A binder at this site had to cover greasy helical side chains while satisfying the charges and loop backbone beside them. The target was a zinc finger CHC2-type domain-containing protein from a marine sediment metagenome, and the binder was a nanobody. All structures and binding outcomes here were computed, and none was measured.

Target sequence: MLAMERSHEGRSTGASSAVYPPGEAPNGRGTERERQNMPGVDFSVLRREITMQQVLDLLDFQATSHSGDQLHGPCPVHGSTSAGSRVFSVNLSRGRYYCHKCESQGNQLELWSAVRDLPLYDAAVDLCGMLGREVPWIEQW

Starting nanobody: QVQLVESGGGLVQAEGSLRLSCLVSGDFLSNYIMGWYRQAPGKQREFVARIISRSKINYADSVRGRFTISKDNSKKTLYLQMGSLQPEDTAVYYCRLRATKAYWGQGTQVTVSS

Predicted structure:
């Protein structure tokens, strides 16, 4: 079973590796100006230095089958109800996941974002905190 | 840096109820992942319930509908409300907190008599 494809560049937030706060509603509410001035996060650093295995460990993922770098088990995104479920497919070497039931998919950062119910910027910051590492900040541009 | 102390276990009749508590001492952040596990005699420890985020809670199929996990961040306490208890629920119940590493409590015994 193939978990992921190599077409994930079209799903990221843009050509830059930086991810900025989701406060794109500067026309909306209150303090959006402060959000727009927050530094970006270097997603390429995070994708290189944080592994899918580390994210799965934080979620206490219990694989039901394991073949090399390919794992299957209960989906942490929609919260599979069966301990023996195999609807969630993840490839550790490629750092990609796919759930055959809820169709959630992505890299390890997107998995964390989906599970924690956080926008990608906030999920990156949250994940760094959970792993005890510094956030790779970059200049605003 | 974190210690977990469970309480609320005991002996209860089948169909009865218990509420377990897990007090966190030391560093506590509301975004830590917390949950309950249990281990019956002669069996491997198994997952019971977990709070992943504000809106995402996982339950083992064997307890769904009977158990409710919750937490009170102001009291640094995780709860497990156990209802409709059956003899098969007899186990030592452990609290788990995941921060940069996993922390476990010492466990509290729950015994359900038929």
């Amino acid at each position: 079973m193939l978990a992921m494809e190599r077409s994930h560049e079209g799903r990221s937030t843009g050509a830059s590796s930086a991810v900025y706060p989701p406060g794109e509603a500067p026309n909306g509410r209150g303090t959006e100006r402060e959000r727009q001035n927050m530094p970006g996060v270097d997603f390429s650093v995070l994708r290189r230095e944080i592994t899918m295995q580390q994210v799965l460990d934080l979620l206490d993922f219990q694989a039901t089958s394991h073949s090399g770098d390919q794992l299957h088990g209960p989906c942490p995104v929609h919260g599979s109800t069966s301990a023996g479920s195999r609807v969630f497919s993840v490839n550790l070497s490629r750092g990609r996941y796919y759930c055959h039931k809820c169709e959630s998919q992505g890299n390890q950062l997107e998995l964390w974002s989906a599970v924690r119910d956080l926008p990608l910027y906030d999920a990156a910051v949250d994940l760094c905190g959970m792993l005890g590492r510094e956030v790779p900040w970059i200049e605003q541009w | 840096q974190v210690q977990l102390v469970e309480s609320g276990g005991g002996l209860v009749q089948a169909e009865g109820s218990l509420r377990l508590s897990c007090l966190v001492s030391g560093d506590f952040l509301s975004n830590y992942i917390m949950g309950w596990y249990r281990q019956a005699p002669g069996k491997q420890r198994e997952f019971v319930a977990r709070i992943i985020s504000r809106s995402k809670i996982n339950y083992a199929d064997s307890v769904r509908g009977r158990f409710t996990i919750s937490k009170d961040n102001s009291k640094k306490t995780l709860y497990l409300q156990m209802g409709s208890l059956q003899p098969e629920d007899t186990a030592v119940y452990y609290c788990r907190l995941r921060a940069t590493k996993a922390y476990w409590g010492q466990g509290t015994q729950v015994t359900v008599s038929s």

Residues are numbered sequentially along each chain, not by an antibody scheme. In the starting model, which was the first working design, the binder's CDR1 lay against target Arg116, Asp126 and Met130, and CDR2 ran along target Val115 to Asp117. Binder Tyr37, Arg50 and Arg96 gathered around target Asp60.

## Variant 1: K56T/R98F/A99I

Predicted affinity decreased sharply with K56T/R98F/A99I. In CDR2, Lys56 had hydrogen-bonded to the backbone of target Val77 and leaned on Val115. In CDR3, Arg98 had rested against target Leu58, while Ala99 grazed target Leu58 and Met130. Threonine probably lacked lysine's reach, but the variant could not be placed reliably, and no single swap could be blamed.

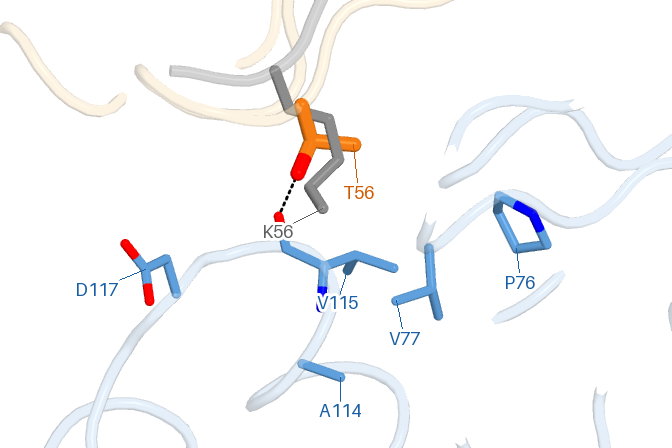
The K56T swap near target Val77 and Val115, with the old side chain gray, the new one orange and target residues blue. These views use one predicted model apiece and draw its polar contacts as dashes; some don't hold up in repeat predictions, and the text doesn't count them.

## Variant 2: I52Y/S53P/T100N

I52Y/S53P/T100N caused a large decrease in predicted affinity. Binder Ile52 had touched target Val115 and made a backbone hydrogen bond to Arg116, a residue that binder Ser53 also contacted. Thr100 in CDR3 had only brushed the target. Proline may have distorted CDR2, though the combined swaps and an uncertain binding mode left the cause open.

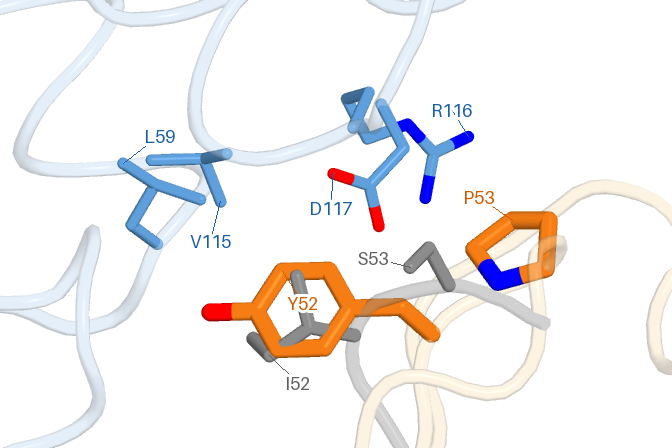
I52Y/S53P laid onto the earlier pose, near target Leu59, Val115 and Arg116.

## Variant 3: T100P

On its own, T100P decreased predicted affinity. Binder Thr100 had skimmed the target from Gly129 to Gly132, and no dependable complex emerged with proline. Losing a hydroxyl and stiffening the backbone may have suited CDR3 poorly in this sequence context.

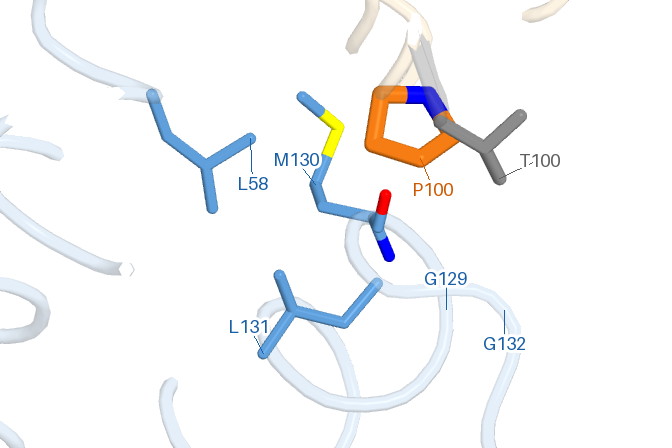
T100P beside target Leu58 and Gly129 to Gly132.

## Variant 4: A99P

With A99P, predicted affinity decreased steeply. The binder's alanine had made only glancing contact with target Leu58 and Met130, yet its replacement left the complex ill defined. Proline's bulk or backbone restraint seemed a likelier cause than lost contact.

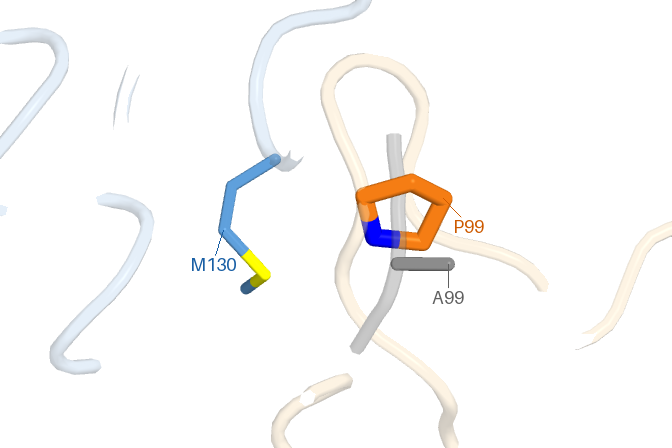
A99P next to target Met130.

## Variant 5: S53T

The conservative swap S53T greatly decreased predicted affinity. Binder Ser53 had nestled against target Arg116. Threonine keeps the hydroxyl but adds a methyl branch, which may have crowded this spot, although there was no trustworthy structure to confirm it.

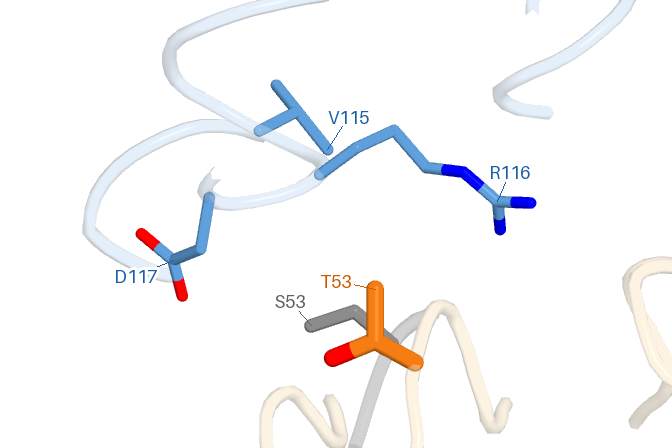
S53T alongside target Val115, Arg116 and Asp117.

## Variant 6: R50K/S53Y/R96S

A large decrease in predicted affinity followed R50K/S53Y/R96S. Target Asp60 had formed a salt bridge with binder Arg50 and touched binder Arg96. The swaps removed both guanidinium groups and put a bulky ring where serine had met target Arg116. Any of these changes might explain why the binder's placement became uncertain.

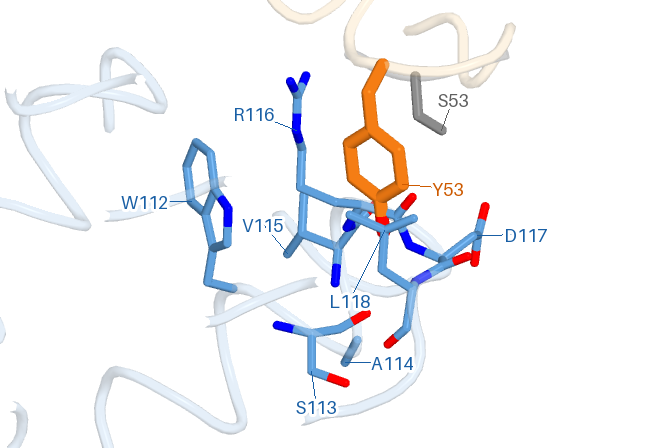
S53Y superimposed on the earlier pose, with target Trp112 to Leu118.

## Variant 7: N31L

N31L, in CDR1, decreased predicted affinity by a wide margin. Binder Asn31 had hydrogen-bonded to target Asp126 and made a backbone hydrogen bond to target Arg116. Leucine is similar in size, but its side chain offers a carboxylate no donor, a plausible reason why no convincing complex formed.

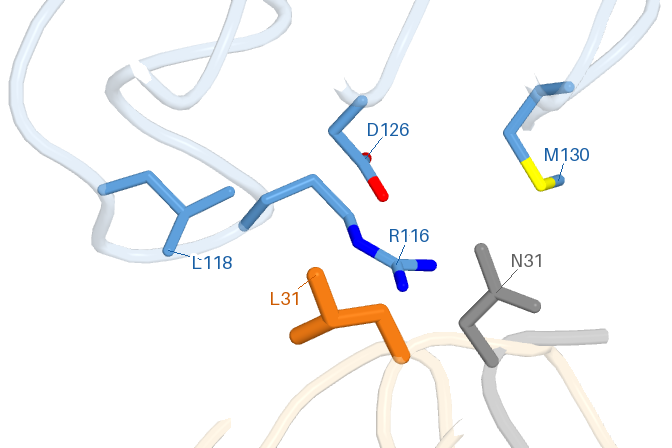
N31L among target Arg116, Asp126 and Met130.

## Variant 8: Y59W

Predicted affinity increased with Y59W, and this variant became the working design. Tyr59 in CDR2 had made no steady contact, and tryptophan only grazed target Thr81. Nearby, binder Lys56 exchanged its packing against target Val115 for hydrogen bonds to the backbone of Ala114 and Val115, so the benefit may have been indirect.

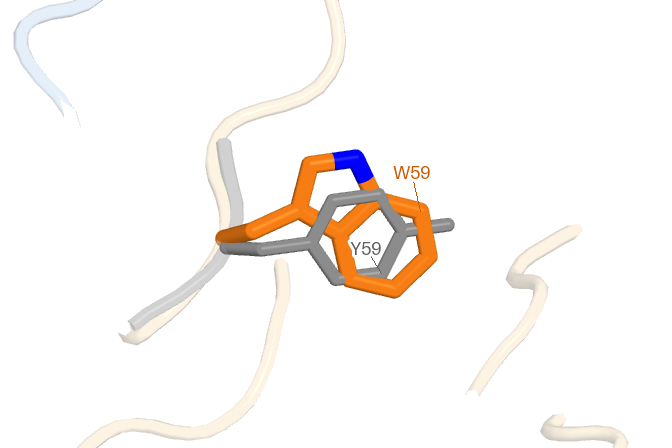
Y59W, with no target residue close enough to be drawn.

## Variant 9: A99I

Adding A99I to the working design strongly decreased predicted affinity. Alanine's light contact with target Leu58 and Met130 gave way to an unresolved binding mode. Together with the proline result, this suggested little room at binder position 99, even for a hydrophobic group near hydrophobic partners.

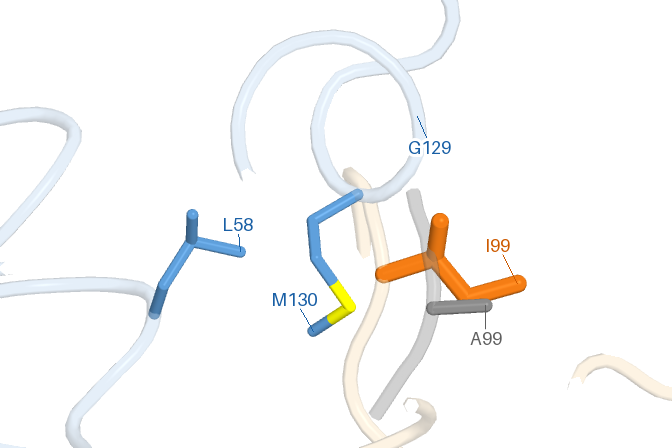
A99I near target Leu58, Gly129 and Met130.

## Variant 10: I52Y/S55T/T100P

Together, I52Y/S55T/T100P increased predicted affinity, and all three swaps were carried forward. The binder shifted on the target. Its Tyr52 kept isoleucine's contact with target Val115, reached Leu59 and Pro76, and hydrogen-bonded to the Leu59 backbone, as befits a ring with a polar tip. Binder position 55 traded its hydrogen bond to target Asp117 for faint contact with His78 to Ser80. Pro100 brushed target Leu58 and Met130, whereas threonine had rested on Leu131.

Elsewhere, binder Asn31 and Tyr32 met target Met130, while binder Tyr37 lost its bond to target Asp60. Tyr52 offered the most visible explanation, but no variant isolated it. Both I52Y and T100P had appeared in poorer variants, so their effects probably depended on the accompanying residues.

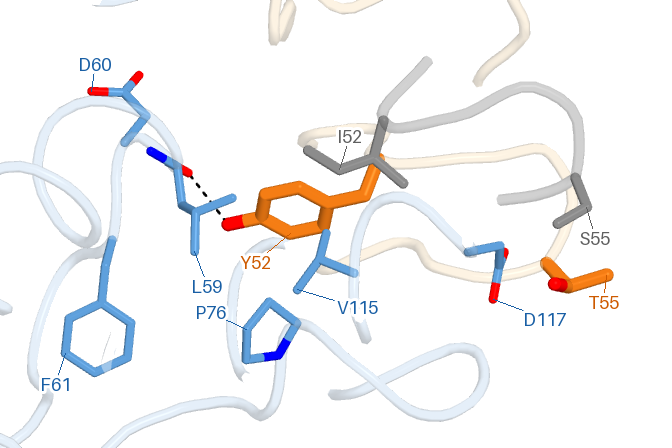
I52Y/S55T with target Leu59, Pro76, Val115 and Asp117.

## Variant 11: I57P

I57P brought a steep decrease in predicted affinity. Ile57 in CDR2 had shared a main-chain hydrogen bond with target Thr81, whereas proline made no lasting contact. Proline lacks an amide hydrogen and restricts the backbone, either of which could have broken that pairing. New contacts with target Trp112 and Arg116 did not compensate.

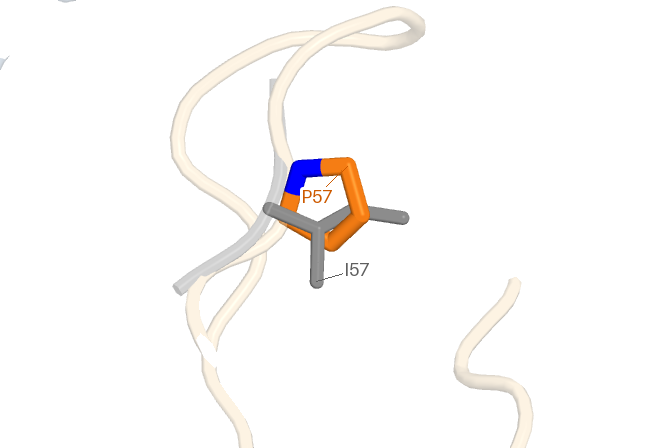
I57P, with the old binder laid onto the new pose and no target residue near enough to show.

## Variant 12: L29S

The CDR1 swap L29S increased predicted affinity and was retained. Neither side chain touched the target steadily, so direct contacts did not explain the result. The loop may have settled differently: binder Asn31 regained its backbone bond to target Arg116, and binder Ile33 moved from target Leu59 to Trp112. The same gains had accompanied I57P, however, and so did not guarantee improvement.

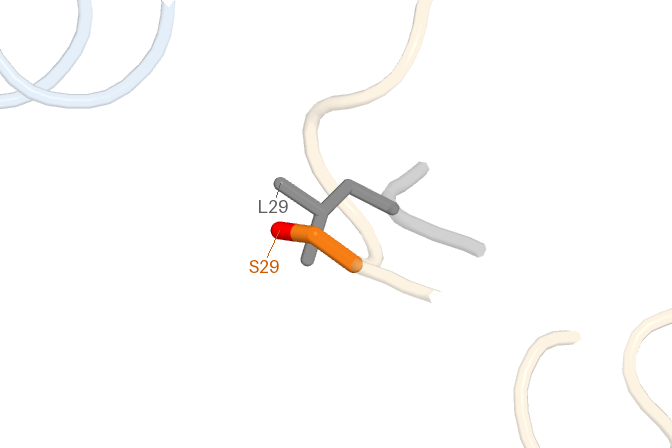
L29S, with no target residue within drawing range.

## Variant 13: N58D

Predicted affinity decreased greatly with N58D. Asn58 in CDR2 had hydrogen-bonded to the backbone of target Pro76, which can only accept such a bond. Aspartate would face that carbonyl with a negative charge and no donor, probably explaining the lack of a reliable complex.

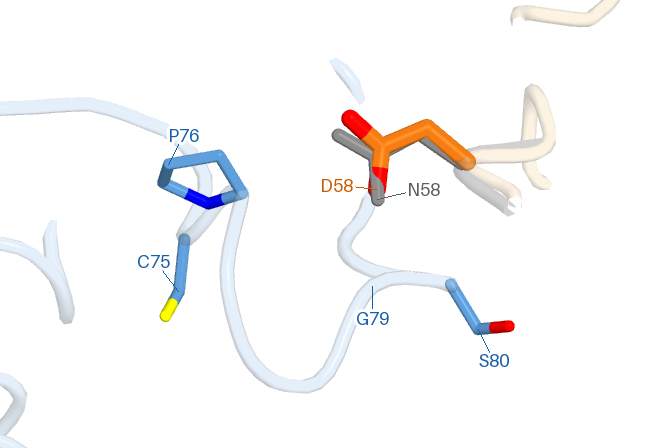
N58D overlaid on the earlier pose, near target Cys75, Pro76, Gly79 and Ser80.

## Variant 14: A102T

A102T left predicted affinity essentially unchanged and was not kept. Neither residue at this CDR3 position engaged the target consistently. Changes elsewhere may have cancelled out, since binder Lys56 gained a salt bridge to target Asp117 as binder Arg98 lost one to target Asp60.

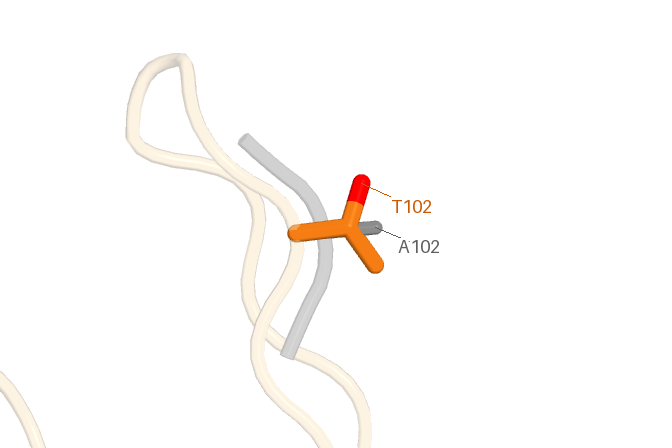
A102T, too far from the target for any of its residues to appear.

## Variant 15: A99G

An increase in predicted affinity came with A99G, which joined the working design. Alanine had grazed target Met130, and glycine lightly touched both Met130 and Leu58. Binder Ile33 regained target Met130 and binder Tyr37 again bonded to target Asp60, although binder Arg50 and Arg98 each lost an interaction with that aspartate. Given the results with proline and isoleucine, a smaller, more flexible residue probably helped CDR3 settle.

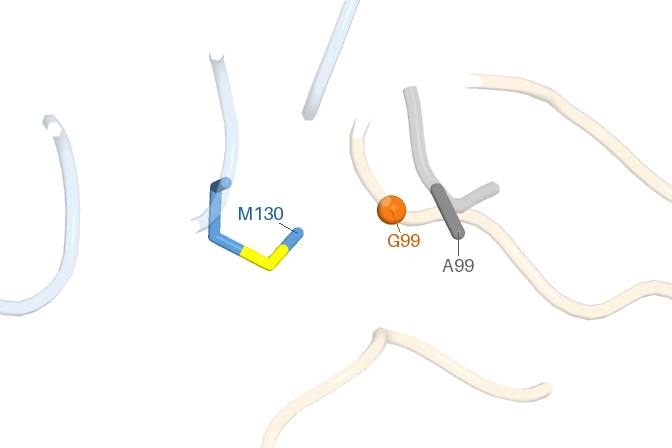
A99G beside target Met130.

## What the predictions favored

The best design was variant 15, carrying L29S/I52Y/S55T/Y59W/A99G/T100P. Its predicted affinity had increased greatly over the start, and its interface was modelled with confidence.

Final nanobody: QVQLVESGGGLVQAEGSLRLSCLVSGDFSSNYIMGWYRQAPGKQREFVARIYSRTKINWADSVRGRFTISKDNSKKTLYLQMGSLQPEDTAVYYCRLRGPKAYWGQGTQVTVSS

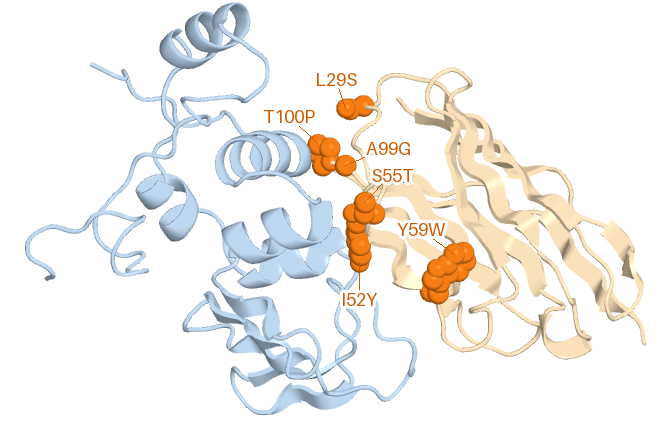
The final complex, with the target pale blue, the binder pale orange and side chains that differ from the start as orange spheres.

The predictions favored a binder that covered the target's hydrophobic residues and supplied donors to the oxygens around them. Binder Tyr52 lay against target Leu59, Pro76 and Val115, while binder Tyr32, Ile33 and Pro100 covered target Met130. Neutral amides were preferred at binder positions 31 and 58, facing target Asp126 and the Pro76 backbone. Binder Arg50 and Tyr37 met target Asp60 with a charge and a hydroxyl, and binder Thr55 bonded to target Asp117. The binder's long Lys56 and Arg98 reached target Val77 and Leu58, respectively, and its framework Asp61 and Arg64 held target Thr81.

Small residues fared best at binder positions 53 and 99, and binder Ser29 and Trp59 helped with little or no direct contact. The predictions disfavored extra bulk at 53 or 99, proline at 57 or 99, and loss of the side-chain donor at 31 or 58. Proline at 100 was favored only in company with other swaps.